User: What chemical problem does this site on a bacterial protein-tyrosine-phosphatase pose for a nanobody?

Reply: Its helices and loops mix aromatic side chains with acidic and polar ones, so a binder must cover greasy surface without stranding groups that need water or hydrogen bonds. All structures and outcomes here are computed, not measured in an assay.

User: The target sequence is: MSAPIRILAICVHNSARSQMAEWYLNQFGEGRLAVESAGLEPGVINPLVIEVMREEGVDLSGKPTNGVFDFYRQGRLYDYVLTVCTAEQEARCPLFPGVVRRLHWDLEDPSRVTGSHEEKLEKVRRIRDDIRERAQTLAASLLAGKAAGRVQADAEKAPL

The starting nanobody, numbered sequentially rather than by an antibody scheme, is: QVQLQESGGGLVQAGGSLRLSCAASGGTYRLDAMAWFRQAPGKAREFAAGIRILGGKTDYEDSVKGRFTISRDNAKNTMYLQMNSLKPEDTAVYYCAAMEYGKPRSISDEDNYKYWGKGTQVTVSS

Computed backbone of the complex, before any changes:
Amino acid sequence: MSAPIRILAICVHNSARSQMAEWYLNQFGEGRLAVESAGLEPGVINPLVIEVMREEGVDLSGKPTNGVFDFYRQGRLYDYVLTVCTAEQEARCPLFPGVVRRLHWDLEDPSRVTGSHEEKLEKVRRIRDDIRERAQTLAASLLAGKAAGRVQADAEKAPL
Amino acid sequence: QVQLQESGGGLVQAGGSLRLSCAASGGTYRLDAMAWFRQAPGKAREFAAGIRILGGKTDYEDSVKGRFTISRDNAKNTMYLQMNSLKPEDTAVYYCAAMEYGKPRSISDEDNYKYWGKGTQVTVSS
């Protein structure tokens, strides 16, 4: 009946936080969210992110990163844009037409964690778990709003 | 290109058990669910059991509920079907299948599955 809600998750390199956000939102969306991710300067997926996401049952190795400017030039359309970069970097993002609301998650950067390998993994797990919880809450809010006909109001009230 | 490889089939007497395995490789980040379908000689292929990747929610065809258990080892990208109390009517080729995420789709509808293994024979003798 209804078309899925379209979401673009954006970070700088599309190597960590936006990749995890994309996967969790798609899973929690139960086919009613259509989520993609891209970066301002697309890079290579962070090996620690690959490792912690395997714990969740997904192998991100070999998944491409995408350029946000490429998606813009292709004319892709989104209902929501979710950013995980700084406000300064966010200002570099193209303005996609038709966006209902821009969302921002203030997330620790997995590429900057320090320590032994095990200490880094634990820190990245905490970031992953934070993203999972936020994705679950956002998906539930968007789907409940869609069912009740209050998509804009519910999305604006989504936690963080 | 997701690839699926089944193993663990064979001949077993009624009342016995088998464990099927399905190893997934390539592009598996696209997957939402995995399932076992089976096709008895001269019959249509039918859903047996399925499992969602996130959260591991399972679903079973009524005729196998309580006898079959589907599970997944996340670290190995491998799905299992533990088949207990096997009956001659369980004789079939068992196919592993995988579904990409996207549109809302039933886990039990074979038309929703994009990737298929070549199948493994299970024969239950009386």
């Amino acid at each position: 009946m209804s078309a899925p809600i379209r979401i673009l998750a954006i970070c700088v390199h599309n190597s960590a936080r936006s990749q995890m956000a994309e996967w969790y939102l798609n899973q929690f969306g139960e086919g009613r969210l259509a989520v993609e991710s891209a970066g301002l300067e697309p890079g290579v997926i962070n090996p620690l992110v690959i490792e912690v996401m395997r714990e969740e049952g997904v192998d991100l190795s070999g998944k491409p990163t995408n350029g946000v400017f490429d998606f813009y030039r292709q004319g892709r359309l989104y209902d929501y844009v979710l950013t995980v970069c700084t406000a300064e970097q966010e200002a570099r993002c193209p303005l996609f037409p038709g966006v209902v609301r821009r969302l921002h998650w203030d997330l620790e950067d997995p590429s900057r964690v320090t320590g032994s390998h095990e200490e880094k993994l634990e820190k990245v797990r905490r970031i992953r778990d934070d993203i999972r919880e936020r994705a679950q809450t956002l998906a539930a809010s968007l789907l409940a709003g869609k069912a009740a006909g209050r998509v804009q109001a519910d999305a604006e009230k989504a936690p963080l | 290109q997701v690839q699926l490889q089944e193993s663990g089939g064979g001949l077993v007497q009624a009342g016995g058990s088998l464990r099927l395995s399905c190893a997934a490789s390539g592009g598996t980040y696209r997957l939402d669910a995995m399932a076992w379908f089976r096709q008895a000689p001269g019959k249509a292929r039918e859903f047996a059991a399925g499992i969602r990747i996130l959260g591991g929610k399972t679903d079973y065809e009524d005729s196998v509920k309580g006898r079959f258990t589907i599970s997944r080892d996340n670290a190995k990208n491998t799905m299992y079907l533990q088949m207990n109390s096997l009956k001659p009517e369980d004789t079939a080729v068992y196919y592993c299948a995988a579904m990409e995420y996207g549109k809302p789709r039933s886990i039990s509808d074979e038309d929703n599955y994009k990737y298929w293994g070549k199948g493994t024979q299970v024969t239950v003798s009386s």

If we replace K with Y at binder position 103, do we lose affinity?

Reply: Yes, predicted affinity falls relative to the parent sequence, the best design so far. K103, in CDR3, only grazes target G31, and the candidate cannot be placed reliably. A rigid ring may fit less easily here than flexible lysine.

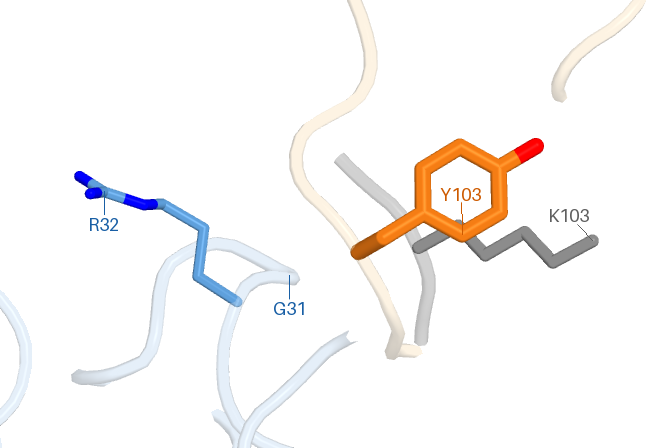
K to Y at 103 near target G31 and R32, with old side chains gray, new ones orange and target residues blue. In every panel, a dashed line is a polar contact in that particular model; only those that persist from model to model count as bonds in the text.

User: Is binding worse or better with R to Y at position 105?

Reply: Better, as predicted, so this becomes the parent sequence. In CDR3, R105 has no lasting contact, whereas tyrosine rests against target E30. That added packing may outweigh the contacts lost between binder N74 and target E56, and binder P104 and target G31.

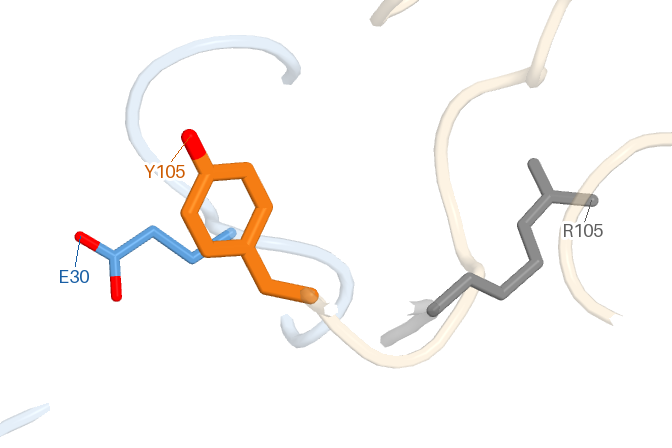
R to Y at 105, beside target E30.

User: Would R to L at position 52, with L to T at 54, change binding?

Reply: Yes, modelled binding is far weaker. In CDR2, R52 has no regular partner, but L54 nestles among target W23, Y24, Q27 and F28. The candidate has no dependable pose. Losing leucine is a plausible cause, though this pair cannot establish that.

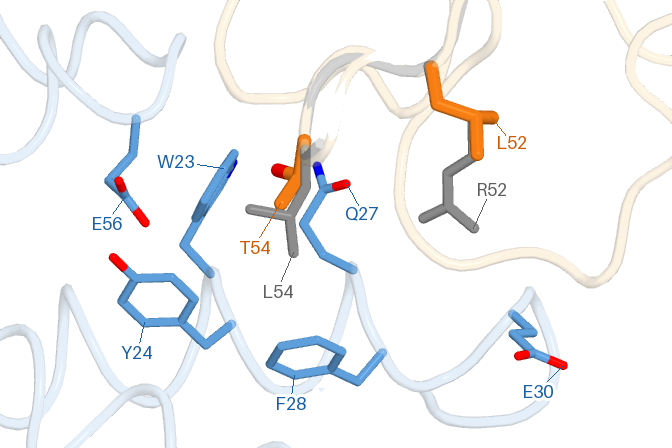
The replacements at 52 and 54, overlaid on the parent pose near target W23, Y24, Q27 and F28.

User: Tell me whether Y to T at position 101 gains or loses affinity.

Reply: It loses predicted affinity. Both side chains touch target N26 from CDR3, but little threonine probably covers less surface than the ring.

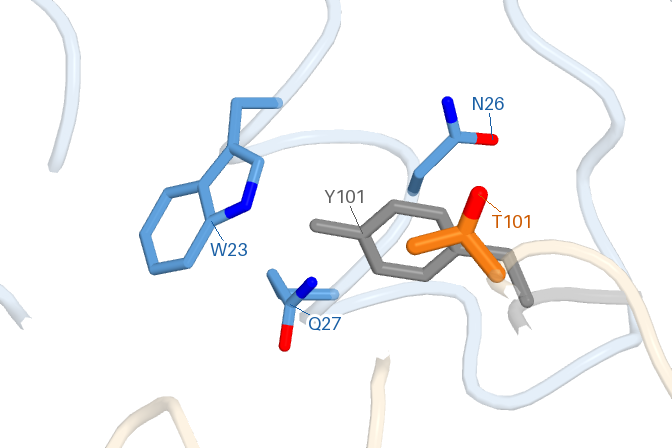
Y to T at 101, with target W23, N26 and Q27.

User: If we replace L with Y at position 54 and Y with I at 101, does affinity drop?

Reply: Yes, computed affinity drops steeply. The parent's leucine meets the target's aromatic patch and its tyrosine meets target N26, while the candidate finds no convincing pose. Crowding at 54, losing the ring at 101, or both could be responsible.

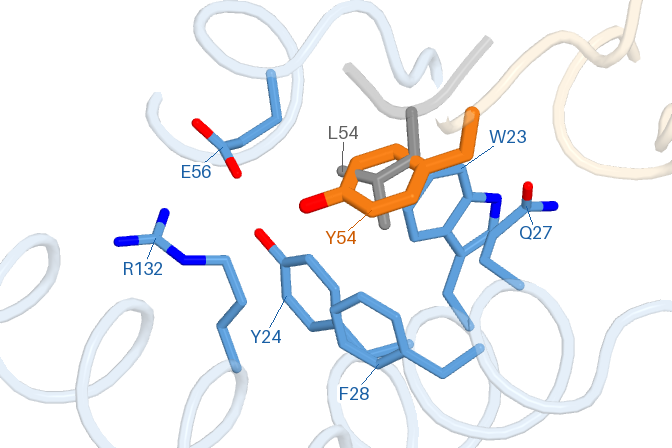
L to Y at 54, among target W23, Y24, Q27 and F28.

User: Is binding worse or better with I to Y at position 53?

Reply: Worse, in the prediction. I53, in CDR2, sits against target W23 and G57; tyrosine merely brushes those and Q27. Binder Y101 gains a hydrogen bond to target E22, but framework N74 loses its bond to the backbone of target E55. The larger ring seems to unsettle the fit.

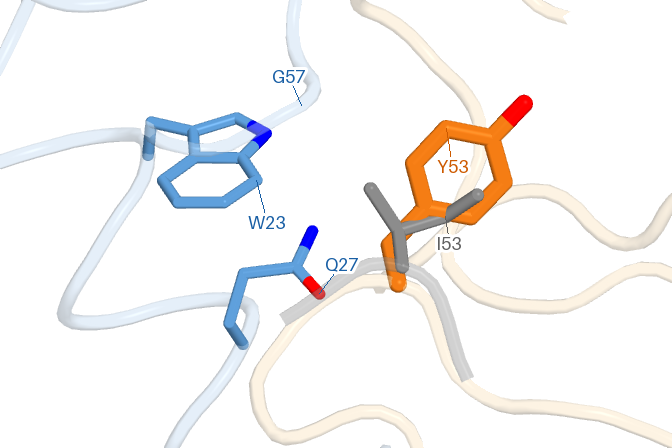
I to Y at 53, with target W23, Q27 and G57.

User: Would K to H at position 103 make any difference?

Reply: Yes, it is expected to bind far more weakly. Lysine skims target E30 and G31, and the histidine candidate has no trustworthy placement. Like tyrosine, histidine trades a flexible positive chain for a ring, though such light contacts hardly explain so large a loss.

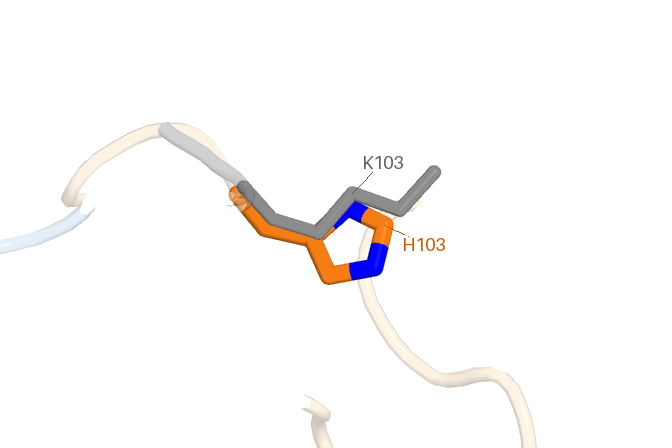
K to H at 103, with no target residue close enough to draw.

User: Does R to S at position 52, with L to E at 54, gain or lose affinity?

Reply: It loses a great deal of predicted affinity, and no reliable pose emerges. R52 has no stable contact to give up, while glutamate would put a charge where leucine meets the target's aromatic rings. Burying it is probably costly, but the two effects are not separated.

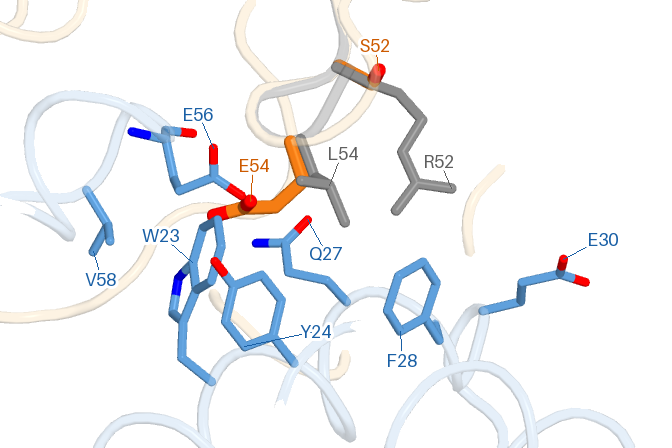
The replacements at 52 and 54, overlaid on the parent pose near target W23, F28 and E56.

User: If we replace Y with Q at position 29, do we lose affinity?

Reply: Yes, modelled affinity falls sharply. Y29, in CDR1, lies against target K63, whereas the candidate's position is uncertain. A flat ring can cover lysine's hydrocarbon stem, which glutamine presumably does poorly.

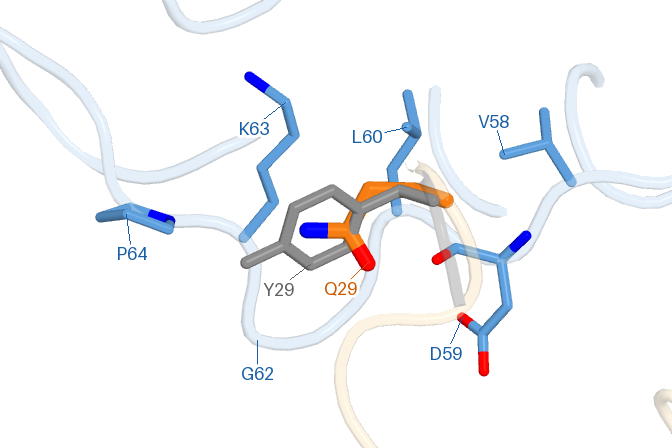
Y to Q at 29, overlaid on the parent pose near target L60, K63 and P64.

User: Is binding worse or better with Y to L at position 101?

Reply: Predicted binding is worse. Leucine keeps the contact with target N26 and adds Q27, so touching more residues is not enough. Taken with threonine, this suggests that tyrosine's ring, perhaps with its hydroxyl, suits this polar surface better.

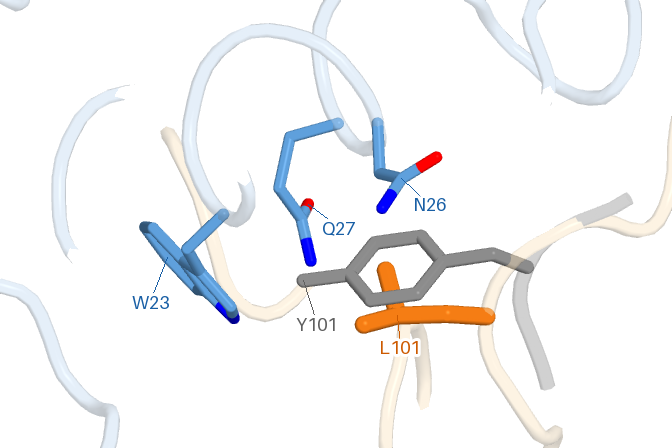
Y to L at 101, with target W23, N26 and Q27.

User: Would L to T at position 54, alone, alter binding?

Reply: Yes, computed binding is far weaker. Leucine's fit against target W23, Y24, Q27 and F28 gives way to no credible pose. This replacement therefore suffices for a large loss without altering position 52. Threonine is probably too short and polar for the patch.

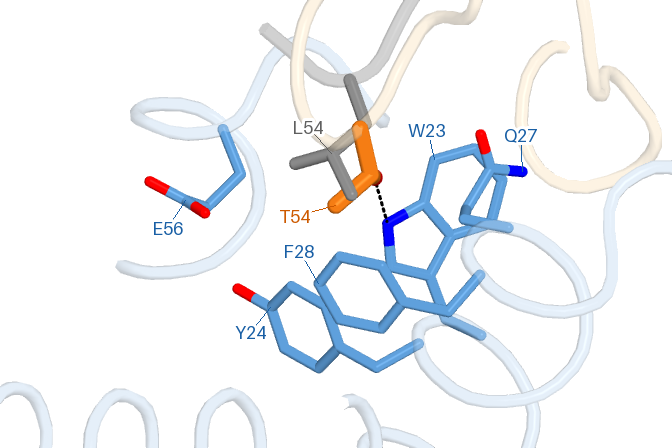
L to T at 54, among target W23, Y24, Q27 and F28.

User: Tell me whether D to S at position 32, with P to R at 104, gains or loses affinity.

Reply: It gains predicted affinity and becomes the parent sequence. Binder position 32, in CDR1, just reaches target Q27 either way. In CDR3, P104 has no persistent contact, while arginine lies against target R32 despite their like charges. Binder Y29 also gains a backbone hydrogen bond to target W23. These additions may outweigh the repulsion, but neither replacement can be credited alone.

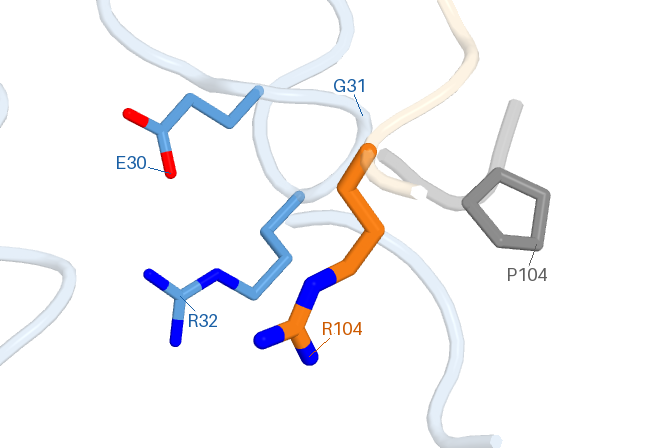
P to R at 104, with target E30, G31 and R32.

User: If we replace Y with F at position 29 and S with G at 32, is affinity lost?

Reply: Yes, expected affinity falls. Phenylalanine keeps the backbone bond to target W23 and the packing on K63, and glycine still grazes target Q27, so contacts do not explain it. The missing hydroxyl at 29 or a looser CDR1 could contribute.

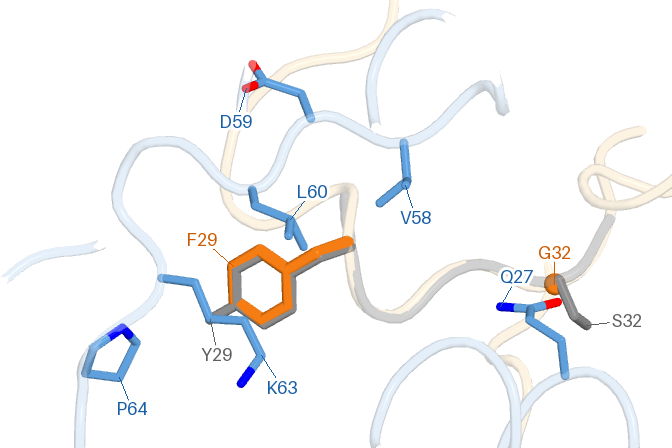
Y to F at 29 and S to G at 32, with target Q27, L60 and K63.

User: Is binding worse or better with E to D at position 100 and S to T at 106?

Reply: Better, by prediction, and both pass into the parent sequence. Neither CDR3 position holds a target contact before or after, but binder K103 gains a backbone-to-backbone hydrogen bond with target G31. One or both replacements may help shape the loop.

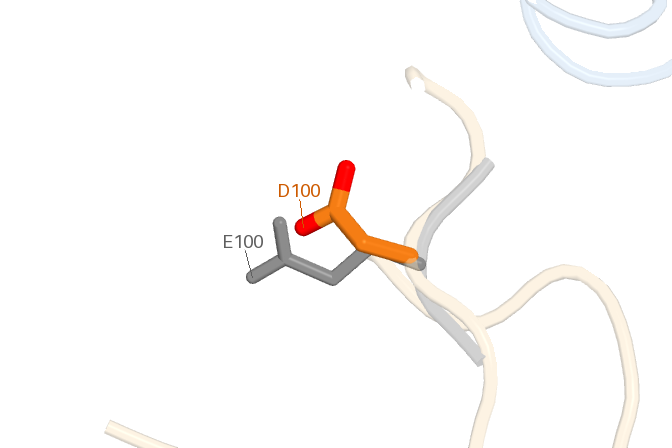
E to D at 100, with no target residue close enough to draw.

User: Would Y back to R at position 105 change binding?

Reply: No, predicted binding is essentially the same, and the parent keeps tyrosine. Arginine now packs against target E30 as tyrosine does, and adds a salt bridge. It lacked that contact in the starting design, so tyrosine's earlier advantage apparently depends on the surrounding sequence.

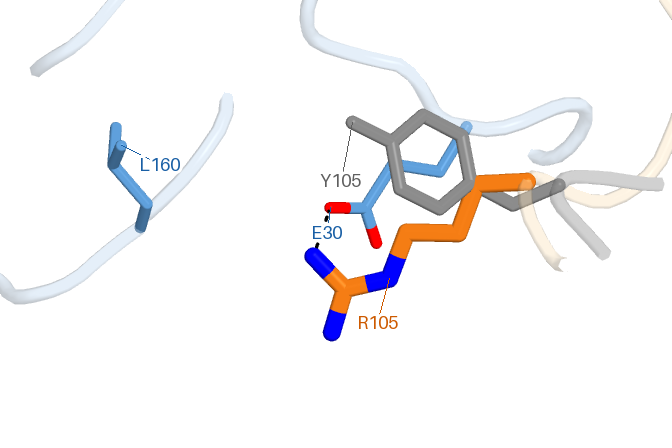
Y to R at 105, with target E30 and L160.

User: Does S to P at position 32 gain or lose affinity?

Reply: It loses heavily in modelled affinity. Proline brushes target Q27 as serine does, and binder R104 picks up target M1, but binder L31 loses its backbone hydrogen bond to Q27. Proline's constrained backbone probably distorts CDR1 next to that bond.

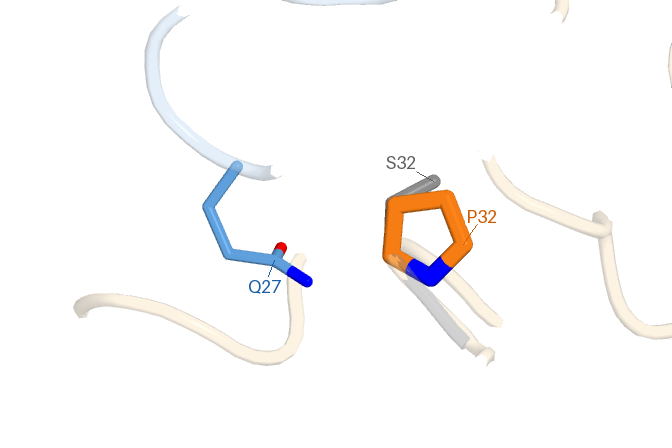
S to P at 32, beside target Q27.

User: Which design comes out best overall?

Reply: The one carrying D to S at 32, E to D at 100, P to R at 104, R to Y at 105 and S to T at 106. It has a confidently modelled interface and is predicted to bind far better than the start.

Its sequence is: QVQLQESGGGLVQAGGSLRLSCAASGGTYRLSAMAWFRQAPGKAREFAAGIRILGGKTDYEDSVKGRFTISRDNAKNTMYLQMNSLKPEDTAVYYCAAMDYGKRYTISDEDNYKYWGKGTQVTVSS

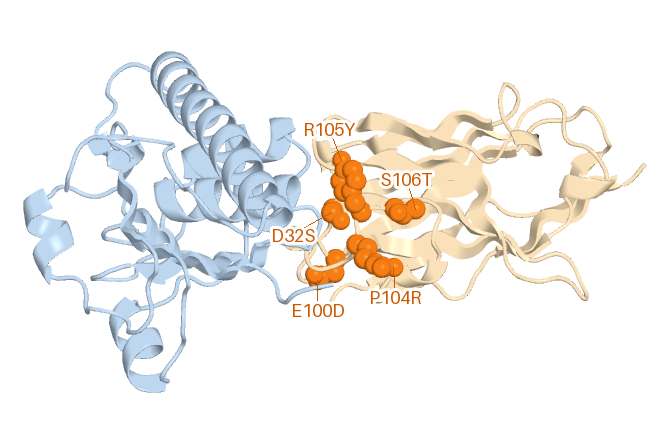
The final complex, target pale blue and binder pale orange, with side chains that differ from the start as orange spheres.

User: What does this target want from a binder?

Reply: The predictions favor medium-sized hydrophobic side chains in CDR2: L54 against target W23, Y24, Q27 and F28, and I53 against target W23 and G57. They favor tyrosine at binder positions 29 and 101, facing target K63 and N26. Position 103 does best with lysine, and 105 accepts tyrosine or, in the final setting, arginine against target E30.

Hydrogen bonds surround this packing. The backbones of binder Y29, L31 and K103 bond to target W23, Q27 and G31 respectively, while framework R72 and N74 bond to the backbones of target G57 and E55.

The predictions argue against threonine at binder position 54, tyrosine at 53, rings at 103, glutamine at 29, threonine or leucine at 101, and proline at 32. Tyrosine and glutamate at 54 also look unfavorable, though each appears only alongside another replacement.